Substitutions in a minibinder against a DUF5615 domain-containing protein

The starting design is a helical minibinder of 94 residues, and modelling finds no reliable way to seat it on its target, a DUF5615 domain-containing protein. All structures and binding effects here are computed rather than measured, and they may be mistaken.

Target sequence: MGDSEWGFFLDENVGREVATQLTQRGYHADLVIDVLEPGVADHSEILPYAREHGLIVVTKDCSDFSALPPSEHEGLILVANHAHSPVDLAAAIDTLVDTYPSRSAFRGQEEFIDDWVSH

Starting binder sequence: SPSLEELARMSEEEFERYLERMAEESGGEADDPMDKFLAMMRILRQFALPIRFADEMEDVAAEVEVLESAESREEAERAYEEIRRMVIEIIRAA

In silico complex, binder last:
């Protein structure tokens, strides 16, 4: 019930390998580049899509996303340290999912995934 | 906004009123158990408490399932009050 409701929307700066790792762990993962037009660069199109589909945005663009009001998103995962491997990022996301009480508990929340690596 | 120490010193009544304000400020309703629960999650996240208290969060999650599936106002309110008690304990233990 709870795990099937965890879906992620990965900004292009995060990469396809992270989406592959998340999918292998049983999560739903969409890539921005696969569903929005090339050249769509900002959160004005990413956020409406994520809200419509109940998806958590995963992005390395922390400055553009970290100030958003909670009502404007269904959850945000920010990646501040760009050196994490795709496997480490997916494992950290898995740990975050296991720790949060439910998918709805993450609605409107933001987390720096860096705090979850190596846990 | 209050520090973790200030939160830990709040009475249950002070904490409840703080949650009501946070729920309203986030676009929710002050008396809605789910909106107040989400306010509690914001507090816990602010201080990185979910990862620090992962074992305790398992007990919270069991009660959140009761809250989310509640079939009456009384059931939702009882589940919410149990969640609040556990969250206060986490805050005070931190």
């Amino acid at each position: 019930m709870g795990d099937s409701e965890w879906g992620f929307f990965l900004d292009e700066n995060v990469g396809r390998e992270v989406a592959t790792q998340l999918t292998q762990r049983g999560y739903h993962a969409d890539l921005v580049i696969d569903v929005l037009e090339p050249g769509v660069a900002d959160h004005s199109e990413i956020l409406p899509y994520a809200r419509e589909h109940g998806l958590i945005v995963v992005t390395k663009d922390c400055s553009d996303f970290s100030a958003l009001p909670p009502s404007e998103h269904e959850g945000l995962i920010l990646v501040a340290n760009h050196a994490h491997s795709p496997v480490d990022l997916a494992a950290a996301i898995d740990t975050l999912v296991d720790t949060y009480p439910s998918r709805s508990a993450f609605r409107g929340q933001e987390e720096f995934i860096d705090d979850w690596v190596s846990h | 906004s209050p520090s973790l120490e200030e939160l830990a010193r709040m009475s249950e009544e002070e904490f409840e009123r703080y949650l009501e304000r946070m729920a309203e400020e986030s676009g929710g309703e002050a008396d809605d158990p789910m909106d107040k629960f989400l306010a509690m999650m914001r507090i816990l996240r602010q201080f990185a408490l979910p990862i620090r208290f992962a074992d305790e969060m398992e007990d919270v999650a069991a009660e959140v399932e009761v809250l989310e599936s509640a079939e009456s106002r009384e059931e939702a309110e009882r589940a919410y009050e149990e969640i609040r008690r556990m969250v206060i304990e986490i805050i005070r233990a931190a």

Each round alters the baseline, meaning the best design so far. Substitutions are always in the binder.

Round 1 tries L38N, exchanging a leucine in helix 3, with no assignable target partner, for a polar amide. Following L38N, the target is predicted to be bound less well than by the baseline. The variant also lacks a settled pose, so contacts cannot explain the decline.

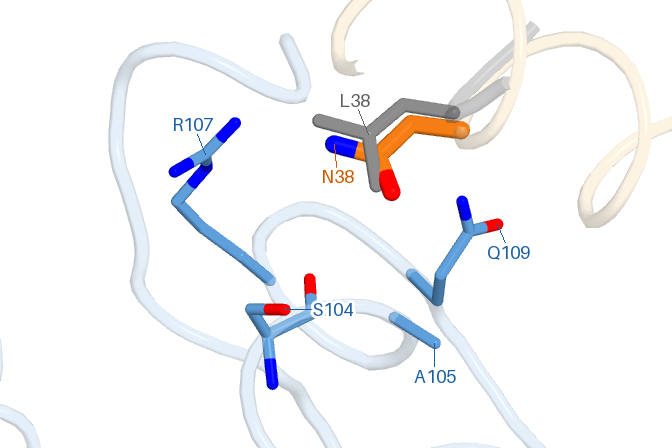
L38N near target S104, A105, R107 and Q109, with the old side chain in gray, the new one in orange and target residues in blue. Dashes in these pictures mark polar contacts in a single prediction; the text counts only contacts that most of the models share.

Round 2 combines R42E, a charge reversal in helix 3, with M57Q, a more polar side chain in helix 4. Neither original residue has dependable contacts. The resulting design is modelled as a looser binder than the baseline. Its placement remains uncertain, and the two effects cannot be separated.

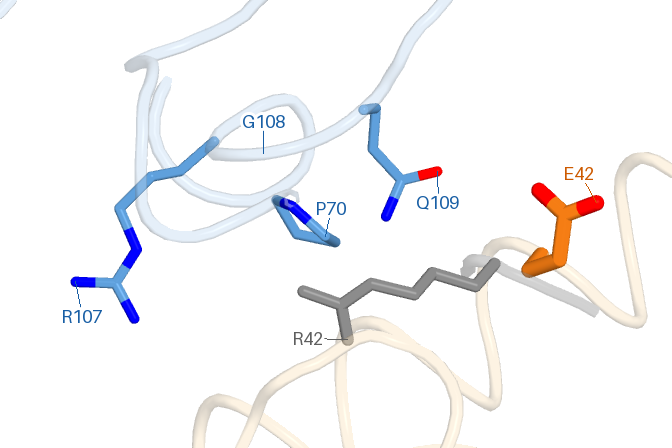
R42E with target P70, R107, G108 and Q109.

Round 3 tests E68L, trading an acid in helix 4, whose partners are undefined, for a hydrophobic side chain. When E68L is introduced into the baseline, predicted binding is weakened. No trustworthy arrangement emerges to show why.

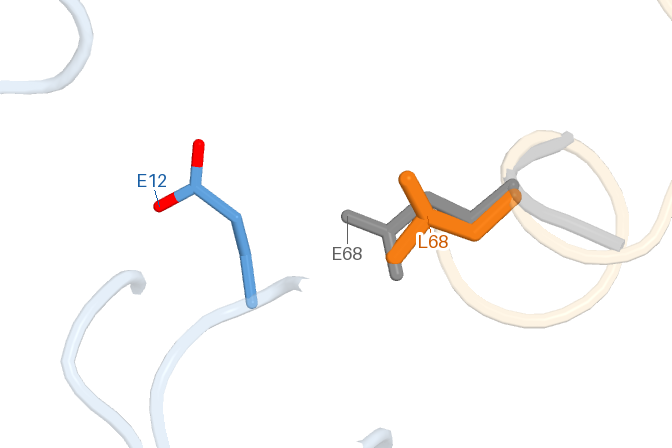
E68L with target E12, the old binder laid onto the new pose.

Round 4 makes A54Q and M57Y, adding bulk at two helix 4 positions with no established contacts. The computed verdict on the pair is that binding worsens. The binder still has no definite seat, which leaves the cause open.

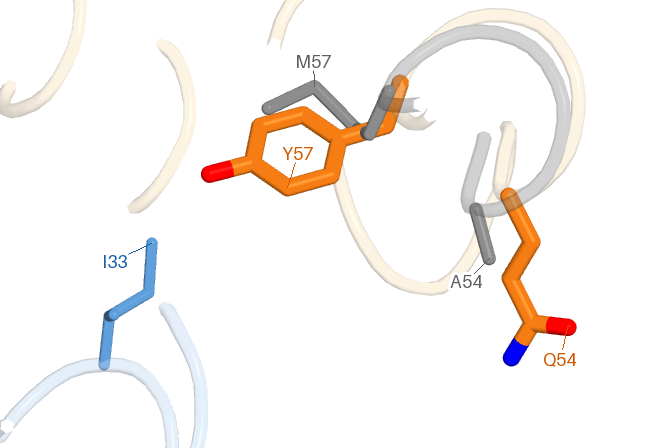
M57Y and A54Q with target I33, the old binder superimposed on the new pose.

Round 5 pairs I51K, in the loop between helices 3 and 4, with A61L in helix 4. Neither old side chain can be placed against the target. After these substitutions, the expected affinity is lower. With no reliable pose to interpret, either the added charge or the added bulk could be responsible. The starting design remains the baseline.

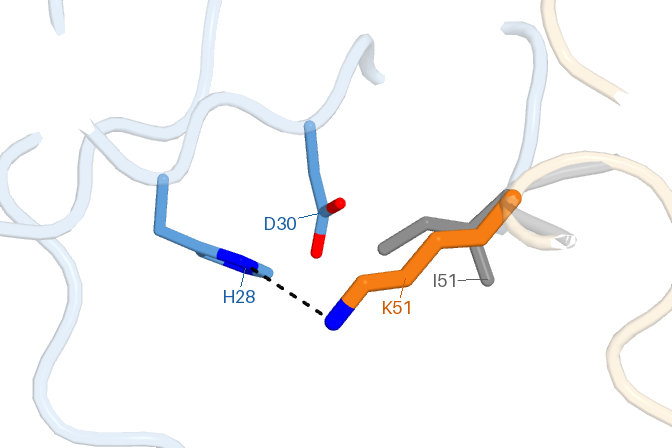
I51K with target H28 and D30, the old binder laid onto the new pose.

Round 6 brings S26A in helix 2 together with I51P in the loop, again at positions without known partners. Following both substitutions, the target is predicted to be bound better than by the baseline. A credible pose now appears. Binder A26 rests against target P70 and forms a backbone-to-backbone hydrogen bond with target S71, while binder P51 makes no lasting contact. Alanine's methyl group suits the nonpolar ring of P70, and proline may stiffen the loop, but neither can be credited alone. Both carry forward.

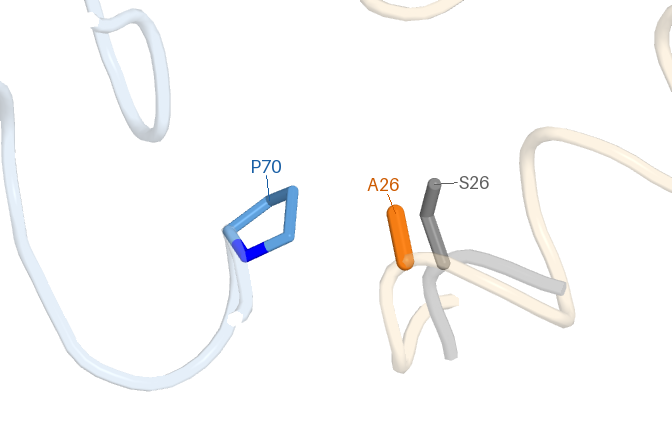
S26A beside target P70.

Round 7 evaluates P50I, replacing a loop proline that only grazes target T99. The result is modelled as a tighter binder than the baseline. I50 nestles against target Y100 and W116, and binder P51 now meets W116 too. Binder R45 leaves target Y100, gaining contact with target E111 and a hydrogen bond to the backbone of E110. The bond from binder A26 to target S71 disappears, as does the contact of binder L38 with target R107. Covering two aromatic side chains with a branched hydrocarbon probably outweighs those losses. P50I joins the baseline.

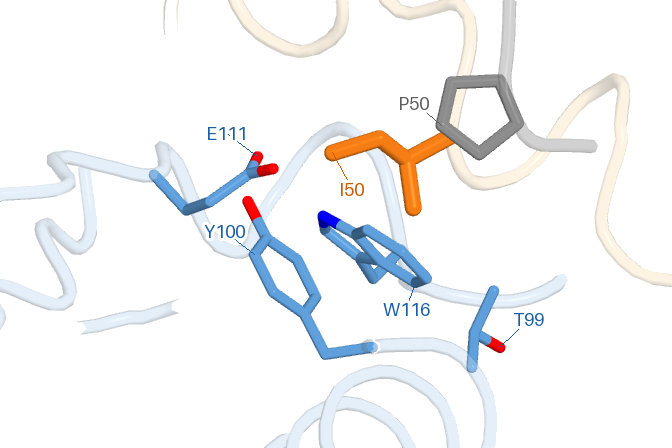
P50I among target T99, Y100, E111 and W116.

Round 8 applies L38N to this baseline, where L38 lies against target A105 and its backbone hydrogen-bonds to target Q109. When the asparagine is introduced, predicted binding is greatly weakened. The binder no longer has a well-defined position. Asparagine could in principle make the same backbone bond, so the likely loss is leucine's nonpolar packing, perhaps along with its stronger preference for a helix. L38 stays.

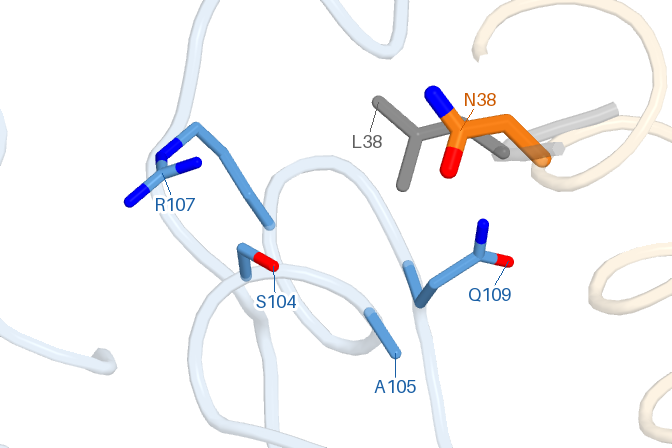
L38N with target S104, A105, R107 and Q109.

Round 9 combines M34G and A54L. M34, in helix 3, leans on target S104, while A54 just brushes target T99. The computed verdict is much worse binding, and the pose becomes uncertain. Glycine removes a packing side chain and may loosen the helix, whereas leucine may crowd the area near T99. Either could account for the result, and neither is kept.

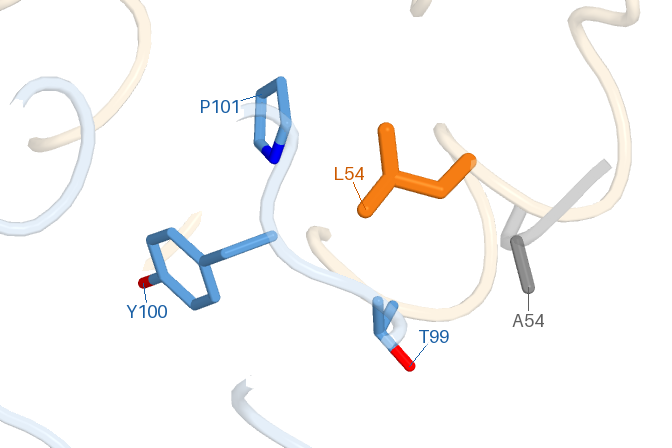
A54L near target T99, Y100 and P101.

Round 10 tests A26R and A61L. Each alanine sits against a target proline, A26 at P70 and A61 at P101. After the two substitutions, the expected affinity is far lower. The binder adopts a different pose, in which R26 forms a salt bridge with target D115, hydrogen-bonds to that residue's backbone, and bonds through its own backbone to target H119. L61 meets target S66. The larger side chains may not fit the earlier arrangement, and the new polar contacts apparently do not compensate. The baseline stands.

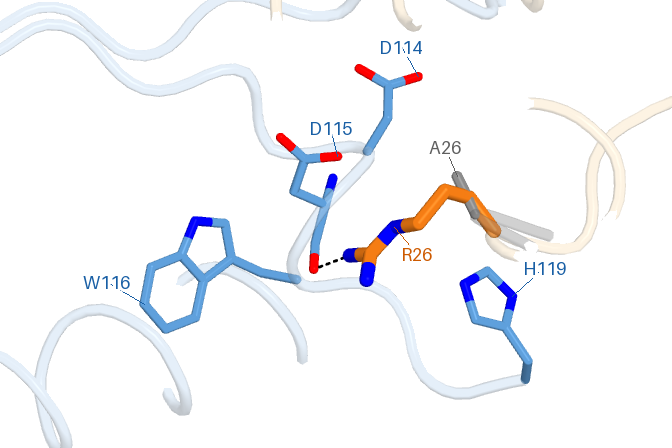
A26R with target D114, D115, W116 and H119, the old binder overlaid on the new pose.

Round 11 changes the loop with I50R and P51L. In the baseline, I50 contacts target Y100 and W116, and P51 also touches W116. Following this pair, the target is predicted to be bound far less well. No dependable pose survives. A charged arginine may be a poor replacement for isoleucine on this aromatic patch, and removing proline may free the loop to move. Both substitutions are dropped.

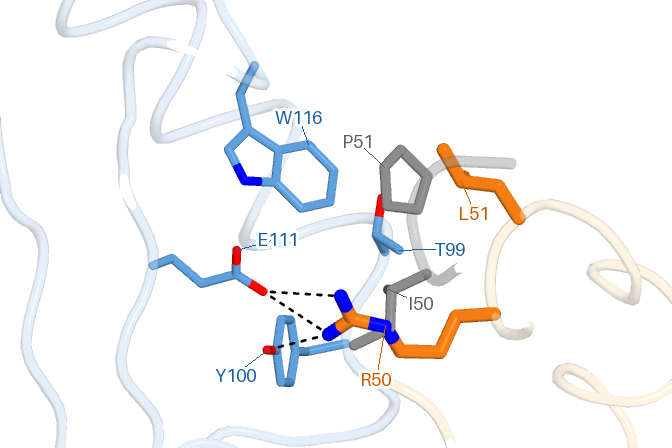
I50R and P51L with target T99, Y100, E111 and W116.

Round 12 evaluates R42T and A61F, at positions that touch target P70 and P101 respectively. The resulting design is modelled as a much looser binder than the baseline. The pose shifts, T42 has no consistent partner, and F61 lies against target Y100 and P101. Binder R45 gains hydrogen bonds to target Y100 and Q109 and a salt bridge with E111. However, binder A26, M34 and F37 come away from target P70, S104 and A105 respectively. The lost packing seems to matter more than the added polar bonds, and the pair is set aside.

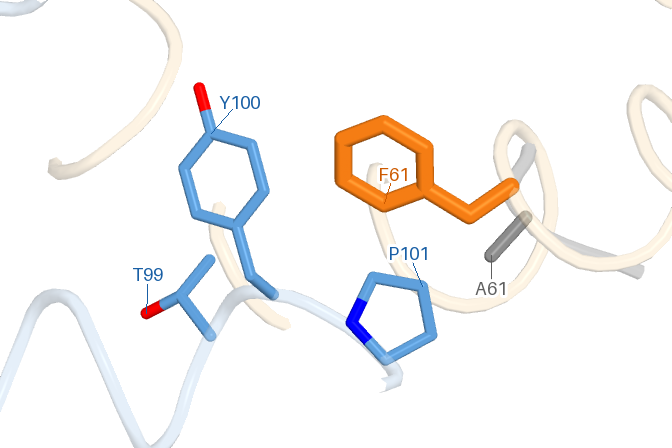
A61F with target T99, Y100 and P101, the old binder laid onto the new pose.

Round 13 makes K36R and R45Q in helix 3. K36 has no persistent target contact, while R45 lies along target E110 and E111 and hydrogen-bonds to the E110 backbone. When the pair is introduced, predicted binding is improved. R36 likewise stays clear of the target, and Q45 makes the same contacts as the arginine, so contacts do not explain the gain. They do suggest that position 45 can do without a positive charge, even beside two glutamates, since a neutral amide can also bond to the backbone. Both substitutions enter the baseline.

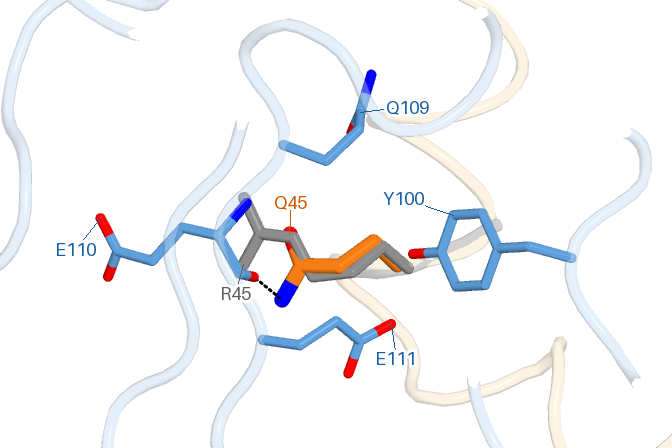
R45Q with target Y100, Q109, E110 and E111.

Round 14 tries I43V, shortening a helix 3 residue that does not regularly touch the target. The computed verdict is that binding holds about steady. V43 finds no target partner either, consistent with a conservative change away from the interface. The baseline keeps I43.

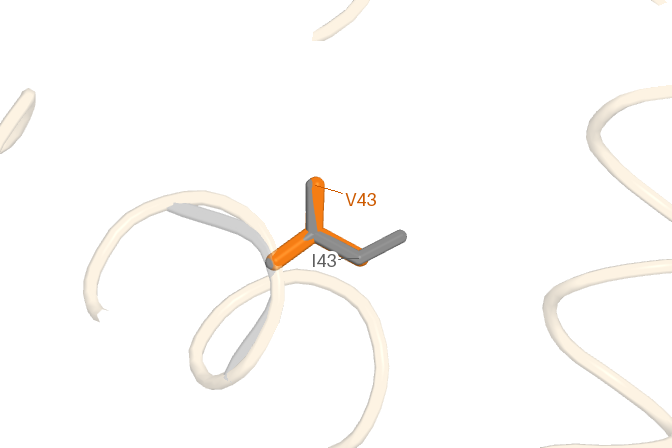
I43V, with no target residue close enough to be drawn.

Round 15 pairs M57L with A61F. M57 spans target T99 and P101, and A61 also meets P101. After these substitutions, the expected affinity is lower. L57 loses steady contact, and F61 now covers T99 and P101. The backbone of binder R42 gains a hydrogen bond to target Q109, but binder M34 parts from target S104, and binder M41 from target P101 and A105. The bulky ring may hold neighbouring residues off the surface, or leucine may lack methionine's reach. Neither substitution is retained.

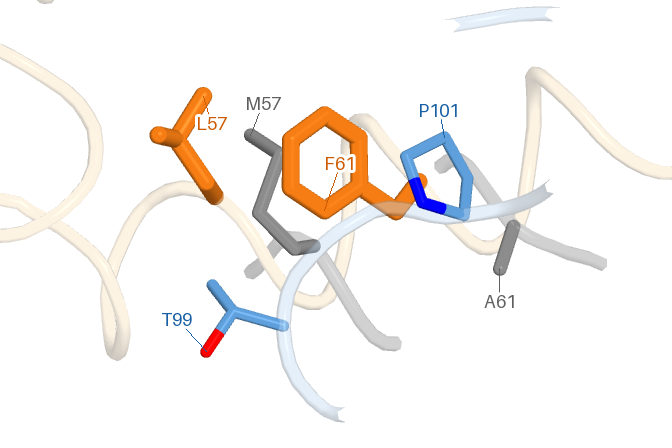
A61F and M57L beside target T99 and P101.

Round 16 returns to L38N, now with R36 and Q45 present. L38 still contacts target A105 and bonds through its backbone to target Q109. Following L38N, the target is predicted to be bound less well than by the baseline. N38 only skims target S104 and Q109, without the A105 contact or the hydrogen bond, and binder M34 loses target S104. Declines in three backgrounds suggest that this position benefits from a hydrophobic, helix-forming side chain. The leucine remains.

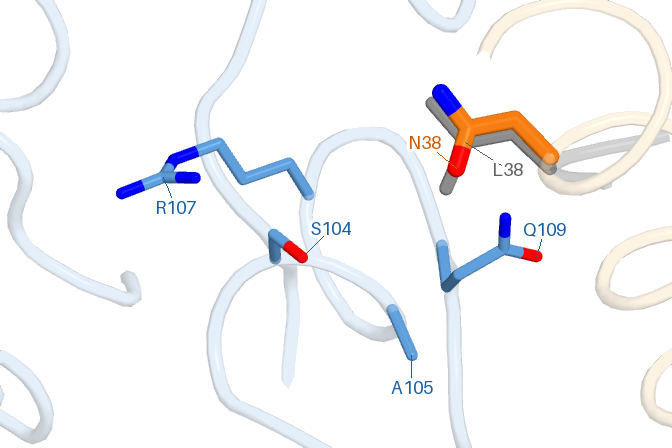
L38N alongside target S104, A105, R107 and Q109.

Round 17 evaluates R42P, where the arginine now makes only glancing contact with target P70 and Q109. The variant is modelled as a far looser binder than the baseline, and its placement becomes unreliable. Such light contacts seem insufficient to explain the drop. More likely, proline, which lacks a backbone amide hydrogen, distorts helix 3 in the middle of its binding face. R42 is kept.

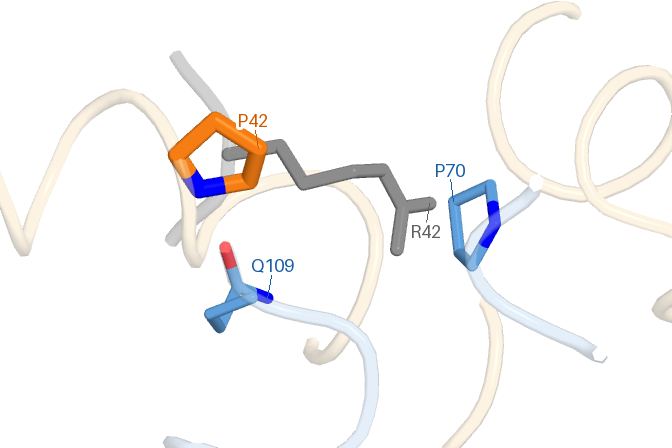
R42P with target P70 and Q109, the variant laid onto the earlier design's pose.

Round 18 combines F37L in helix 3 with A48G in the loop. F37 rests on target A105, and A48 has no regular partner. When both are introduced, predicted binding is improved. Neither L37 nor G48 touches the target consistently, but the backbone of binder R42 gains a hydrogen bond to target Q109. A smaller side chain or a more pliable loop might let helix 3 settle more comfortably, though the contributions cannot be told apart. Both carry forward.

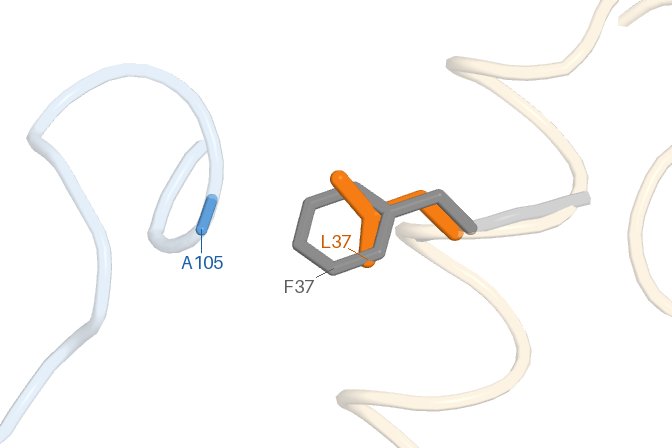
F37L near target A105.

The round 18 design is the best overall and is predicted to bind far better than the start. It carries S26A, K36R, F37L, R45Q, A48G, P50I and I51P, and its interface is modelled with confidence.

Final binder sequence: SPSLEELARMSEEEFERYLERMAEEAGGEADDPMDRLLAMMRILQQFGLIPRFADEMEDVAAEVEVLESAESREEAERAYEEIRRMVIEIIRAA

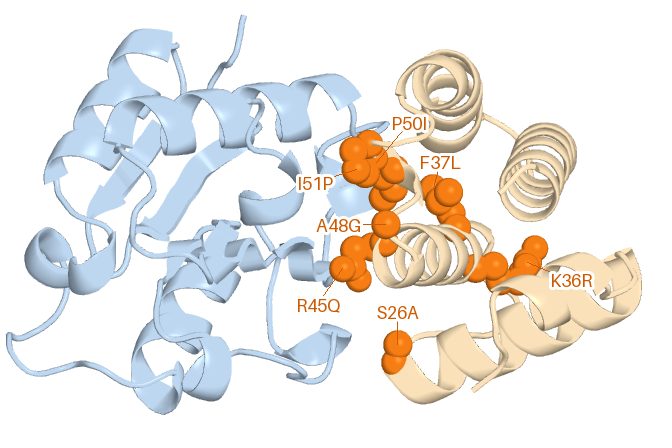
The whole final complex, with the target in pale blue, the binder in pale orange and side chains that differ from the start as orange spheres.

The predictions favor a largely nonpolar binding face, supported by hydrogen bonds that mostly involve backbone atoms. On binder helix 3, M34 meets target S104, L38 meets target A105 and R107, and M41 covers target Y100, P101 and A105. The backbones of binder L38 and R42 bond to target Q109, and a neutral glutamine at 45 suffices for bonding to the backbone of target E110. Target P70 is met by binder R42 and the small A26.

In the binder's loop, they favor a branched hydrophobic residue at 50 against target Y100 and W116, followed by proline at 51. On helix 4, nonpolar M57, V60, A61 and V64 gather around target P101, while binder E68 hydrogen-bonds to target S102. Single substitutions most directly support L38 and I50. The roles of M41, V60 and V64 rest on the modelled structure alone.

The predictions argue against asparagine at binder position 38, proline at 42 and, in the starting design at least, leucine at 68. Less certainly, because they come from paired substitutions, they also disfavor bulk at 26, 54 or 61, glycine at 34, positive charge at 50 or 51, and replacing M57. Overall they favor keeping close packing across both helices and the loop over adding salt bridges at its expense.